The target is KaiB, a bacterial circadian clock protein: MQSQEKFRLKLYVTDHTLRSRQALVQLQRLCEEQFPNLYELEVVDVLEHPAEARAQRILATPTVVRELPHPIRRIIGDLADVDKVLAGLALHPETKDRGK

The starting binder is a 121-residue nanobody: QVQLVESGGGLVQAGGSLRLSCAASGRIFGIYYMGWFRQAPGKEREFVAVVRWVTGRTDYAHSVKGRFTISRDNAKNTVYLQMNSLKPEDTAVYYCAVARYGYGGQYDYYWGQGTQVTVSS

A model of the two together, with the target as the first chain:
């Protein structure tokens, strides 16, 4: 059954670092290729929003948090391994509409 | 925090071509798309073309499909609009636009100053 609900993701970064830029590119590419129009992504620079980073207990950047659907899932660090990211965030392409 | 500089506008005869450029600078981390909108005198601003920054996917307004081509150069943080087979109804100020992933579930949008395109008989 195709769901109309979108995954809600936050990526916590330290702006201008190579690791944070790479993480964003990797995450954005995964989402655009596997889940086009099925996700919402918010980028939070921890230096600009320290209160949120503290409230969410962000201990390192980059960190990806799937806020919806519950339960909350997190991955810290390297996002290059697509299968690891999909598994760690429990992301499932319900339509299997990946294009050929 | 993103600055956009458009160029390439001008006066051209119907049937002619122009190529617009838009270079982004400043805080360009997290660009979702870049694209073009236009506004003719007395009309609302309308969508023209967009390219998704990471994947390169494009989309066009129906009125320009087949005549306009958007492209990007990621190394220069620049987007281009090749406008062929121009018609008088393409006359407008063309604005470059950038959407960047933002905080609070909202995109941050940035606009250029615009470049005039005039298509005459």

The site spans a KaiB helix carrying R21, L24, Q28 and E32, a strand running from Y39 to V44, and nearby residues such as D15, H49 and E52. Numbering is sequential along each chain and follows no antibody scheme. All structures and binding changes here are computed predictions, with nothing measured. Each trial mutates the running best, which at first is the starting nanobody.

## Trial 1: Y103→D

The binder's Y103, in CDR3, rests against target V44, H49 and E52 and hydrogen-bonds to E52. The predicted consequence of Y103→D is much weaker binding. No reliable pose emerges, but aspartate removes the ring and would put a negative charge near acidic E52, both plausible costs.

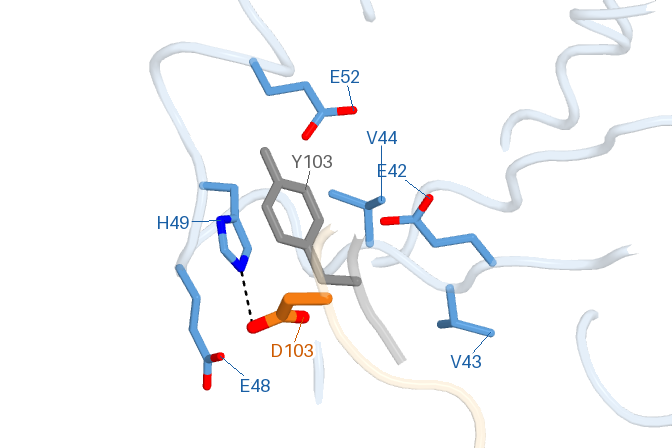
Y103→D, with the old side chain in gray, the new one in orange, and target residues including V44, H49 and E52 in blue. Each close-up shows one of several predicted models, with close polar atoms joined by dashes; the description keeps to bonds found in a majority of the models.

## Trial 2: Y103→P

Proline now replaces the same tyrosine beside target V44, H49 and E52. Next to the running best, this variant is predicted to bind far worse. Its placement is uncertain, though proline offers neither an aromatic face nor a hydroxyl, which may explain the drop.

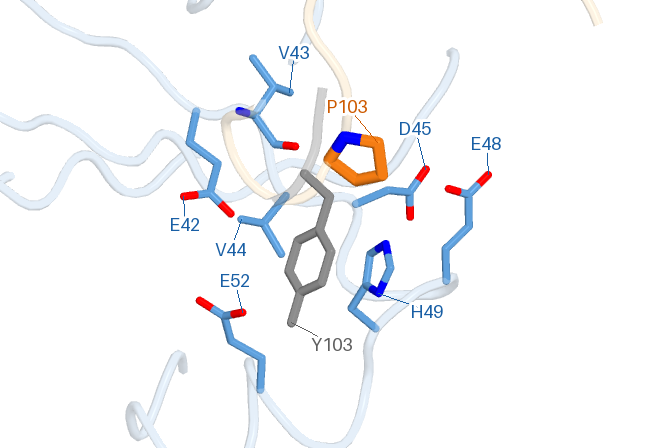
Y103→P laid onto the earlier design's pose, near target V44, H49 and E52.

## Trial 3: V54→M

In CDR2, V54 lies against target Q28 and R29, and its backbone hydrogen-bonds to R29. With V54→M, modelled affinity is similar to that of the running best, so valine stays. Methionine touches both residues and reaches target E32, but the backbone bond goes, as do some contacts made by binder F29 and Y101. The gains and losses may cancel.

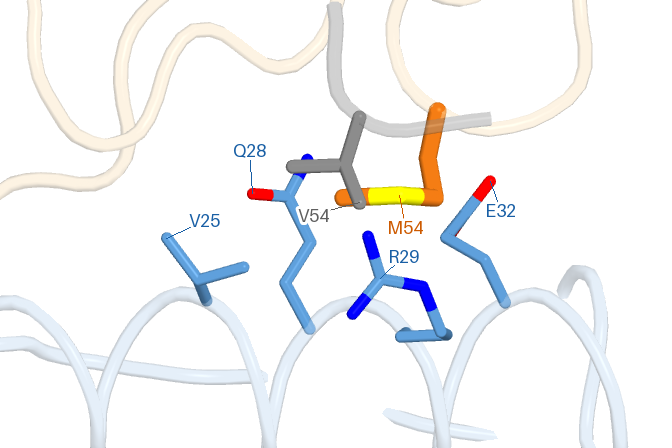
V54→M beside target V25, Q28, R29 and E32.

## Trial 4: G30→L

G30, in CDR1, only grazes target L24. If I had to sum up the prediction for G30→L in a word, it would be worse. The variant has no dependable pose, so it is only a guess that the loop needs glycine's small size or flexibility.

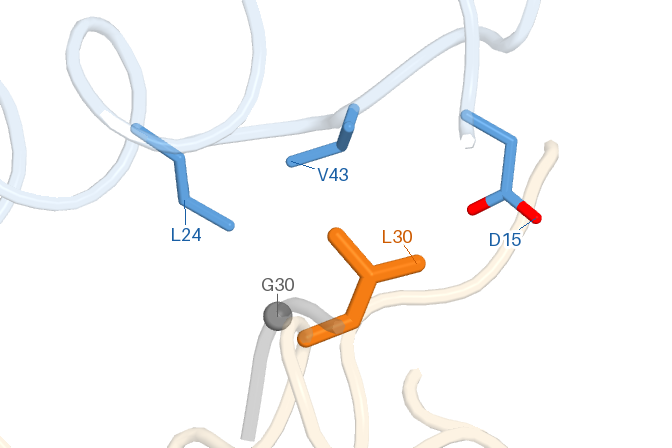
G30→L with target D15, L24 and V43.

## Trial 5: Y103→N

This mutation puts a neutral amide in place of the tyrosine that meets target V44, H49 and E52. The computed consequence is greatly weakened binding, with no clear pose. Since asparagine is uncharged, repulsion is unlikely to be the whole story at 103. Losing tyrosine's shape and reach is the likelier common cause.

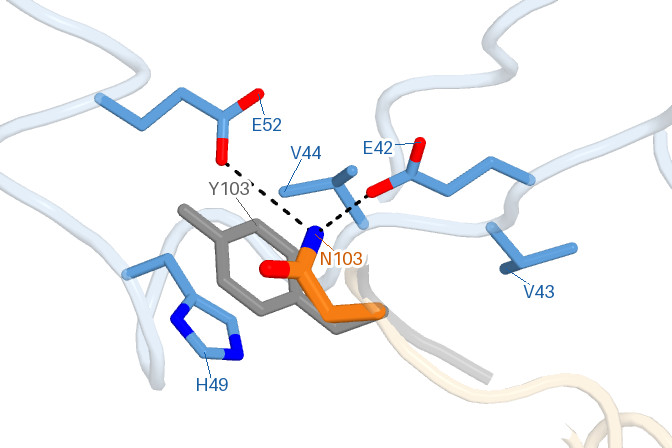
Y103→N near target V44, H49 and E52.

## Trial 6: G104→Y

The binder's G104 hydrogen-bonds through its backbone to target E42. Next to the running best, the G104→Y variant is expected to bind far worse. There is no trustworthy pose to inspect, but a bulky ring here might disturb how CDR3 lies along the target strand.

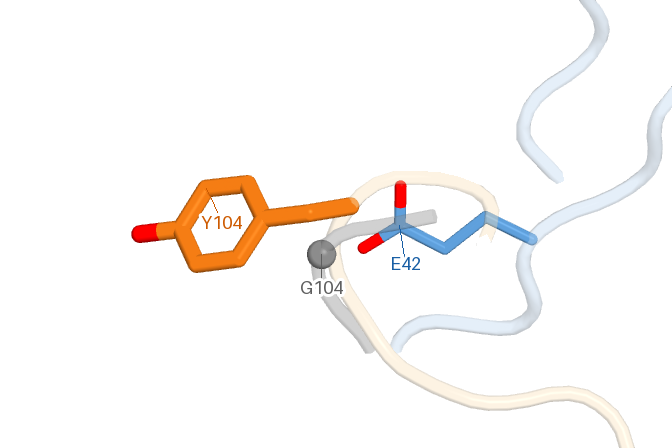
G104→Y beside target E42.

## Trial 7: F29→W

In CDR1, F29 nestles among target V13, S20, R21 and L24. Predicted affinity for the F29→W variant is higher, and it becomes the running best.

Tryptophan lies against target D15 and R21 and hydrogen-bonds to D15. Its ring NH, which phenylalanine lacks, probably suits this polar edge of the site. Elsewhere, binder V54 gains contact with target E32, while binder R27 loses its salt bridge to E48 and binder Y101 loses its bond to Q28 and its contact with V43.

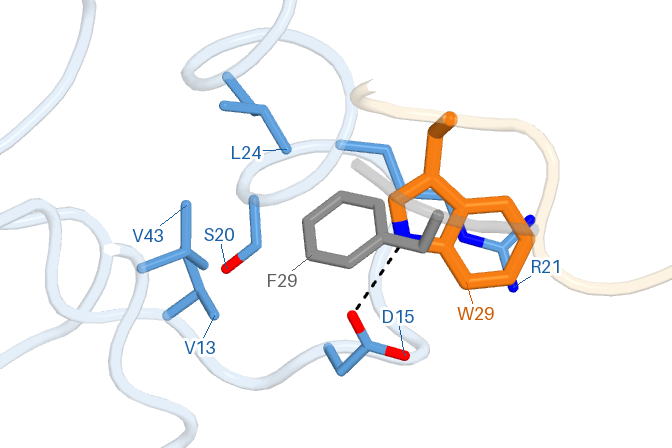
F29→W among target V13, D15, S20, R21 and L24.

## Trial 8: Y103→P

With W29 in place, proline again replaces Y103, which here touches target V44 and H49 and hydrogen-bonds to E52. In two words, the prediction is far worse. Once more no pose is convincing, and the change in CDR1 apparently cannot make up for the missing tyrosine.

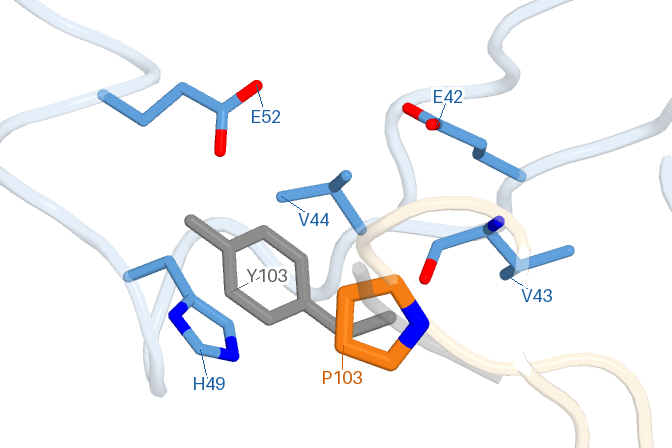
Y103→P with target V44, H49 and E52.

## Trial 9: W29→E

The binder's new W29 sits against target D15 and R21, with a hydrogen bond to D15. Changing it to glutamate sharply weakens predicted binding and leaves the pose unresolved. Glutamate could in principle pair with R21, but it gives up the broad ring and may repel D15.

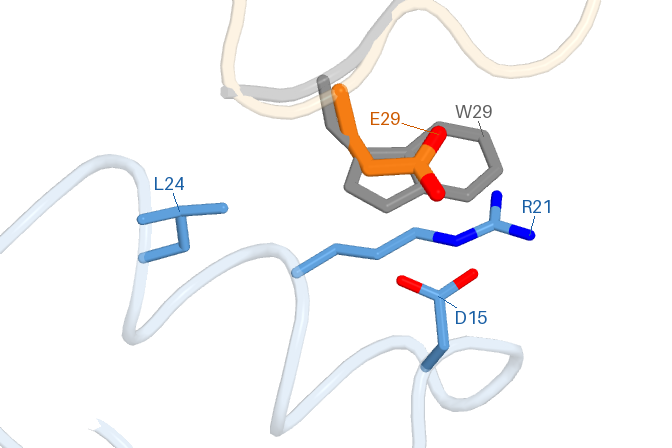
W29→E laid onto the earlier design's pose, near target D15, R21 and L24.

## Trial 10: Y103→P and G104→K

Two CDR3 residues change together: Y103, which contacts target V44, H49 and E52, and G104, whose backbone bonds to target E42. Compared with the running best, the double mutant is modelled to bind far worse. It has no reliable pose. Proline alone already causes a large drop, so this says little about the lysine.

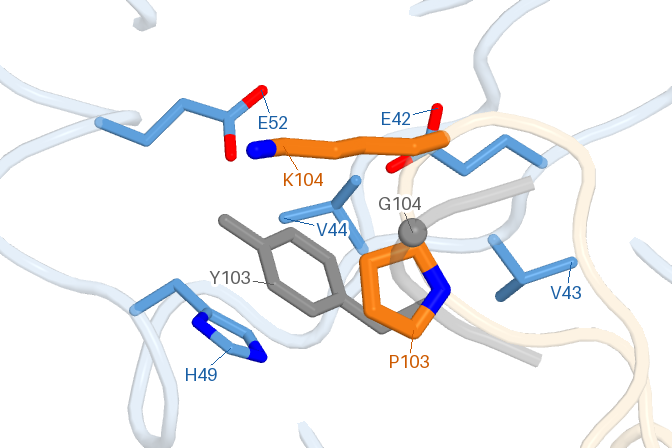
Y103→P and G104→K near target E42, V44, H49 and E52.

## Trial 11: G30→W

The largest side chain replaces binder G30, which just brushes target L24 and Q28. Computed affinity for G30→W is lower than for the running best.

The new ring touches target V13, H16, S20, R21, L24 and V43, and binder V54 and Y101 gain contacts too. However, its CDR1 neighbours let go: R27 loses its salt bridge to target D15, I31 its backbone bond to Q28, and Y32 its contact with E32. Filling this space seems to cost the loop more than it earns.

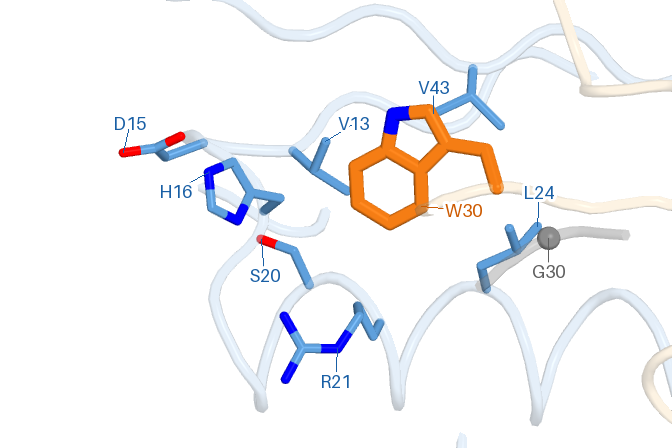
G30→W among target V13, H16, S20, R21, L24 and V43.

## Trial 12: R27→K and V54→T

The binder's R27 forms a salt bridge with target D15, while its V54 leans on target Q28, R29 and E32. My one-word summary of the prediction for this pair is worse. Lysine keeps the salt bridge, whereas threonine retains only Q28. Reduced packing on the helix could be responsible, but neither mutation is tested alone.

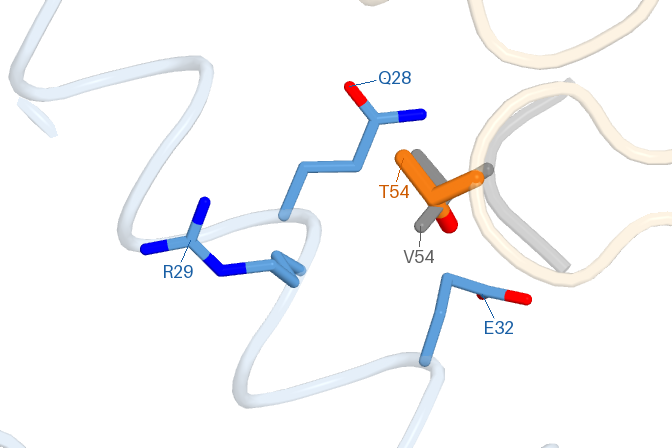
V54→T beside target Q28, R29 and E32.

## Trial 13: G104→K and G105→P

In CDR3, the backbone of G104 bonds to target E42, which G105 scarcely reaches. The predicted consequence of G104→K with G105→P is stronger binding, and both join the running best.

Lysine only skims E42, and proline makes no lasting contact. The gains are next door: binder Y103 and Q106 now press against E42, and Q106 hydrogen-bonds to the backbone of target L41. Proline may stiffen the loop in a useful shape, and lysine may suit the acidic surroundings, but their contributions cannot be separated.

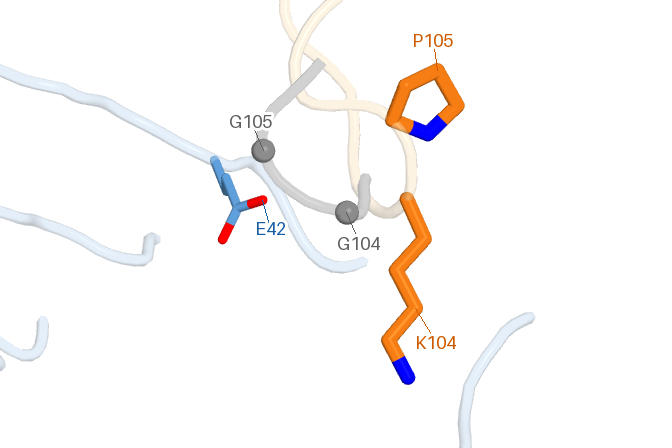
G104→K and G105→P with target E42.

## Trial 14: Y103→W

Binder Y103 now touches target K10, E42, V44, H49 and E52, and still hydrogen-bonds to E52. Next to the running best, the Y103→W variant is predicted to bind far worse. It cannot be placed with confidence. An aromatic ring alone seems insufficient, perhaps because tryptophan is too wide and lacks tyrosine's hydroxyl.

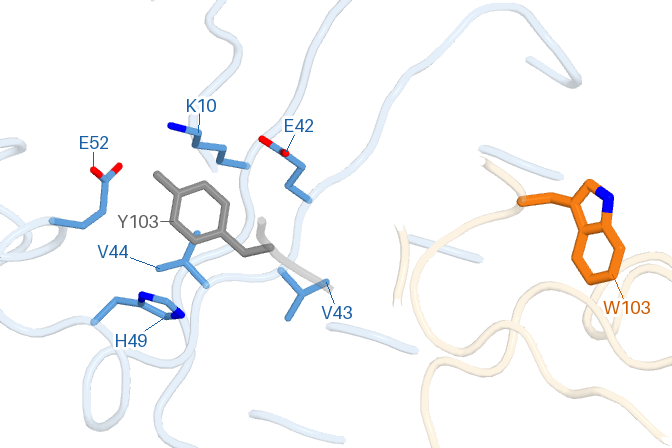
Y103→W laid onto the earlier design's pose, near target K10, E42, V44, H49 and E52.

## Trial 15: Y33→E

The binder's Y33, in CDR1, has no persistent contact with KaiB. Modelled affinity for Y33→E is higher, making this the running best. Glutamate makes no steady contact either. Binder R52 gains packing against target E32, and binder Q106 loses its bond to L41. These contacts do not clearly explain the gain.

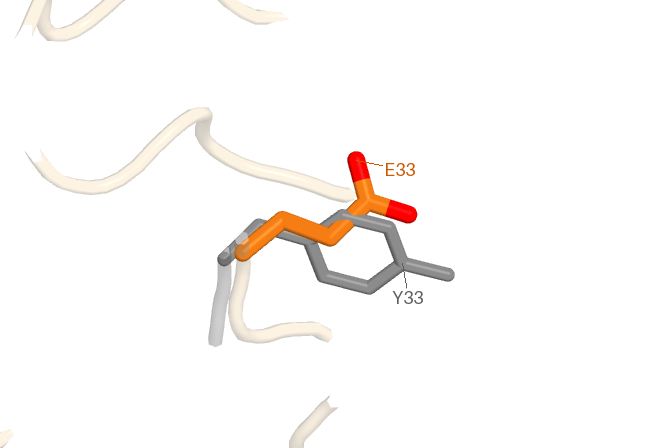
Y33→E, with no target residue close enough to be drawn.

## Trial 16: G30→T

Threonine replaces binder G30, which still only grazes target L24 and Q28. Summed up briefly, the prediction is far worse.

Threonine settles against L24, and binder W29 picks up target H16 and S20. However, binder R27 and W29 both lose hold of target D15, and binder V54 leaves E32. With leucine, tryptophan and threonine all unfavourable, glycine may be allowing a loop shape that side chains disrupt.

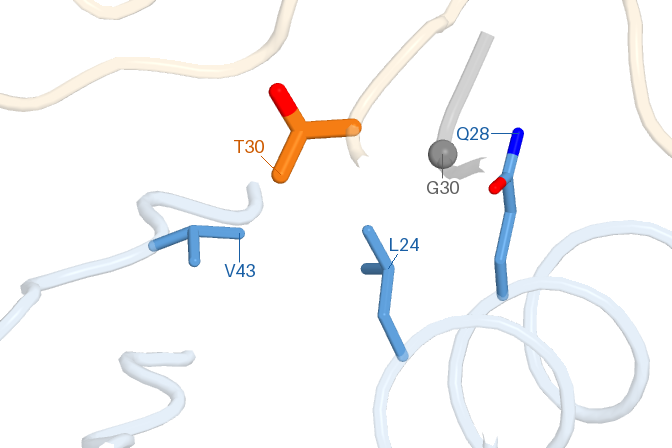
G30→T near target L24, Q28 and V43.

## Trial 17: R57→G and Y101→T

The binder's R57 rests on target P36. Its Y101 lies against target Q28, Y39, L41 and V43 and hydrogen-bonds to Y39. Together, R57→G and Y101→T weaken predicted binding.

Glycine makes no stable contact, threonine touches only target L24 and Q28, and the pose shifts. CDR1 trades target D15 and R21 for V13 and H16. Losing the ring that bridges helix and strand is a plausible cause, though the missing arginine may also matter.

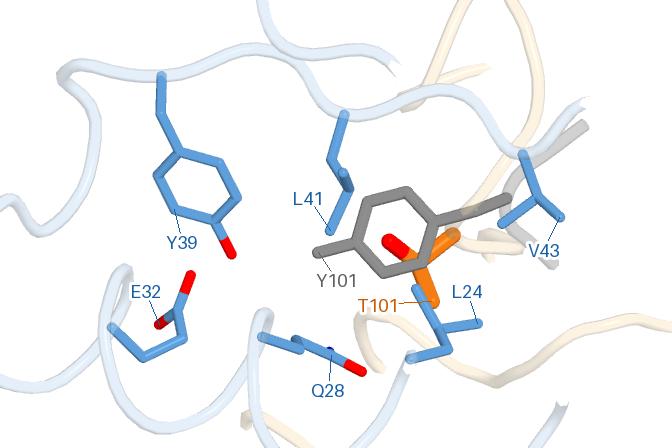
Y101→T with target L24, Q28, Y39, L41 and V43.

## Trial 18: V54→A

Binder V54 currently touches target Q28 and E32. Next to the running best, the V54→A variant is expected to bind about equally well, and valine stays. Alanine keeps both contacts, while binder Q106 gains target E40 and binder Y103 loses K10. As with methionine, side-chain size seems to matter little here.

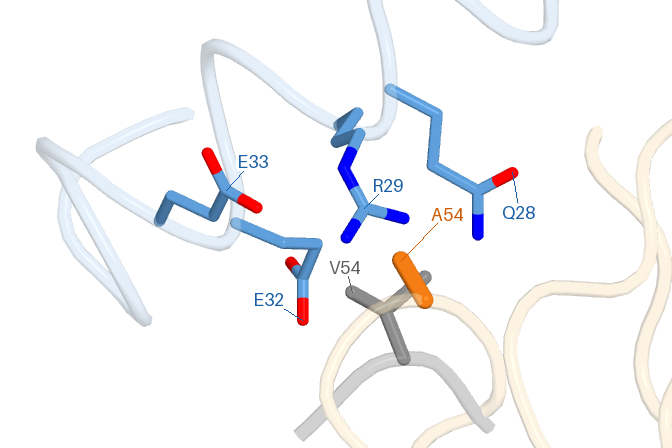
V54→A beside target Q28, R29, E32 and E33.

## The final design

The overall best carries F29→W, Y33→E, G104→K and G105→P: QVQLVESGGGLVQAGGSLRLSCAASGRIWGIYEMGWFRQAPGKEREFVAVVRWVTGRTDYAHSVKGRFTISRDNAKNTVYLQMNSLKPEDTAVYYCAVARYGYKPQYDYYWGQGTQVTVSS

It is predicted to bind far better than the starting nanobody, with moderate confidence in the modelled interface.

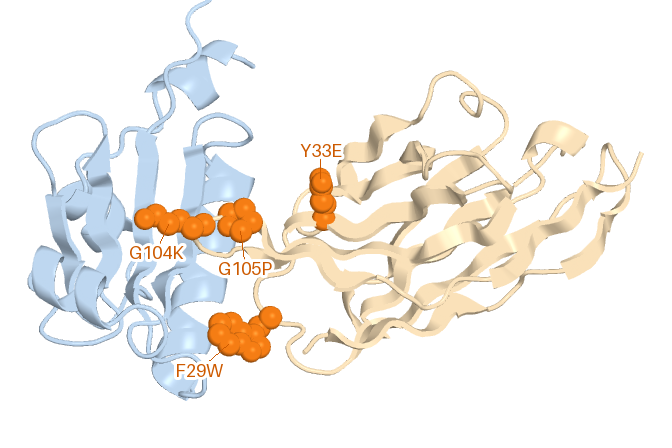
The whole final complex, with the target in pale blue, the binder in pale orange, and side chains that differ from the start as orange spheres.

## What KaiB wants from a binder

The predictions favor a CDR3 that lies along the target strand, with binder G102 bonded backbone to backbone with target V43. The clearest preference is tyrosine at binder position 103, its ring against target V44 and H49 and its hydroxyl available to E52. Aspartate, asparagine, proline and tryptophan all fare far worse. Binder Y101, bridging helix and strand, also looks worth keeping, though it is only changed as part of a pair.

In CDR1, they favor tryptophan at 29 against target D15 and R21, supported by the salt bridge from binder R27 to D15, and glycine at 30. In CDR2, R52 pairs with target E32, while position 54 accepts small or large nonpolar side chains. Binder E33 and the K104–P105 pair improve predicted binding with little direct contact.

The changes to avoid, by these predictions, are replacing Y103, putting glutamate at 29 or tyrosine at 104, and adding a side chain at 30, even one that makes new contacts.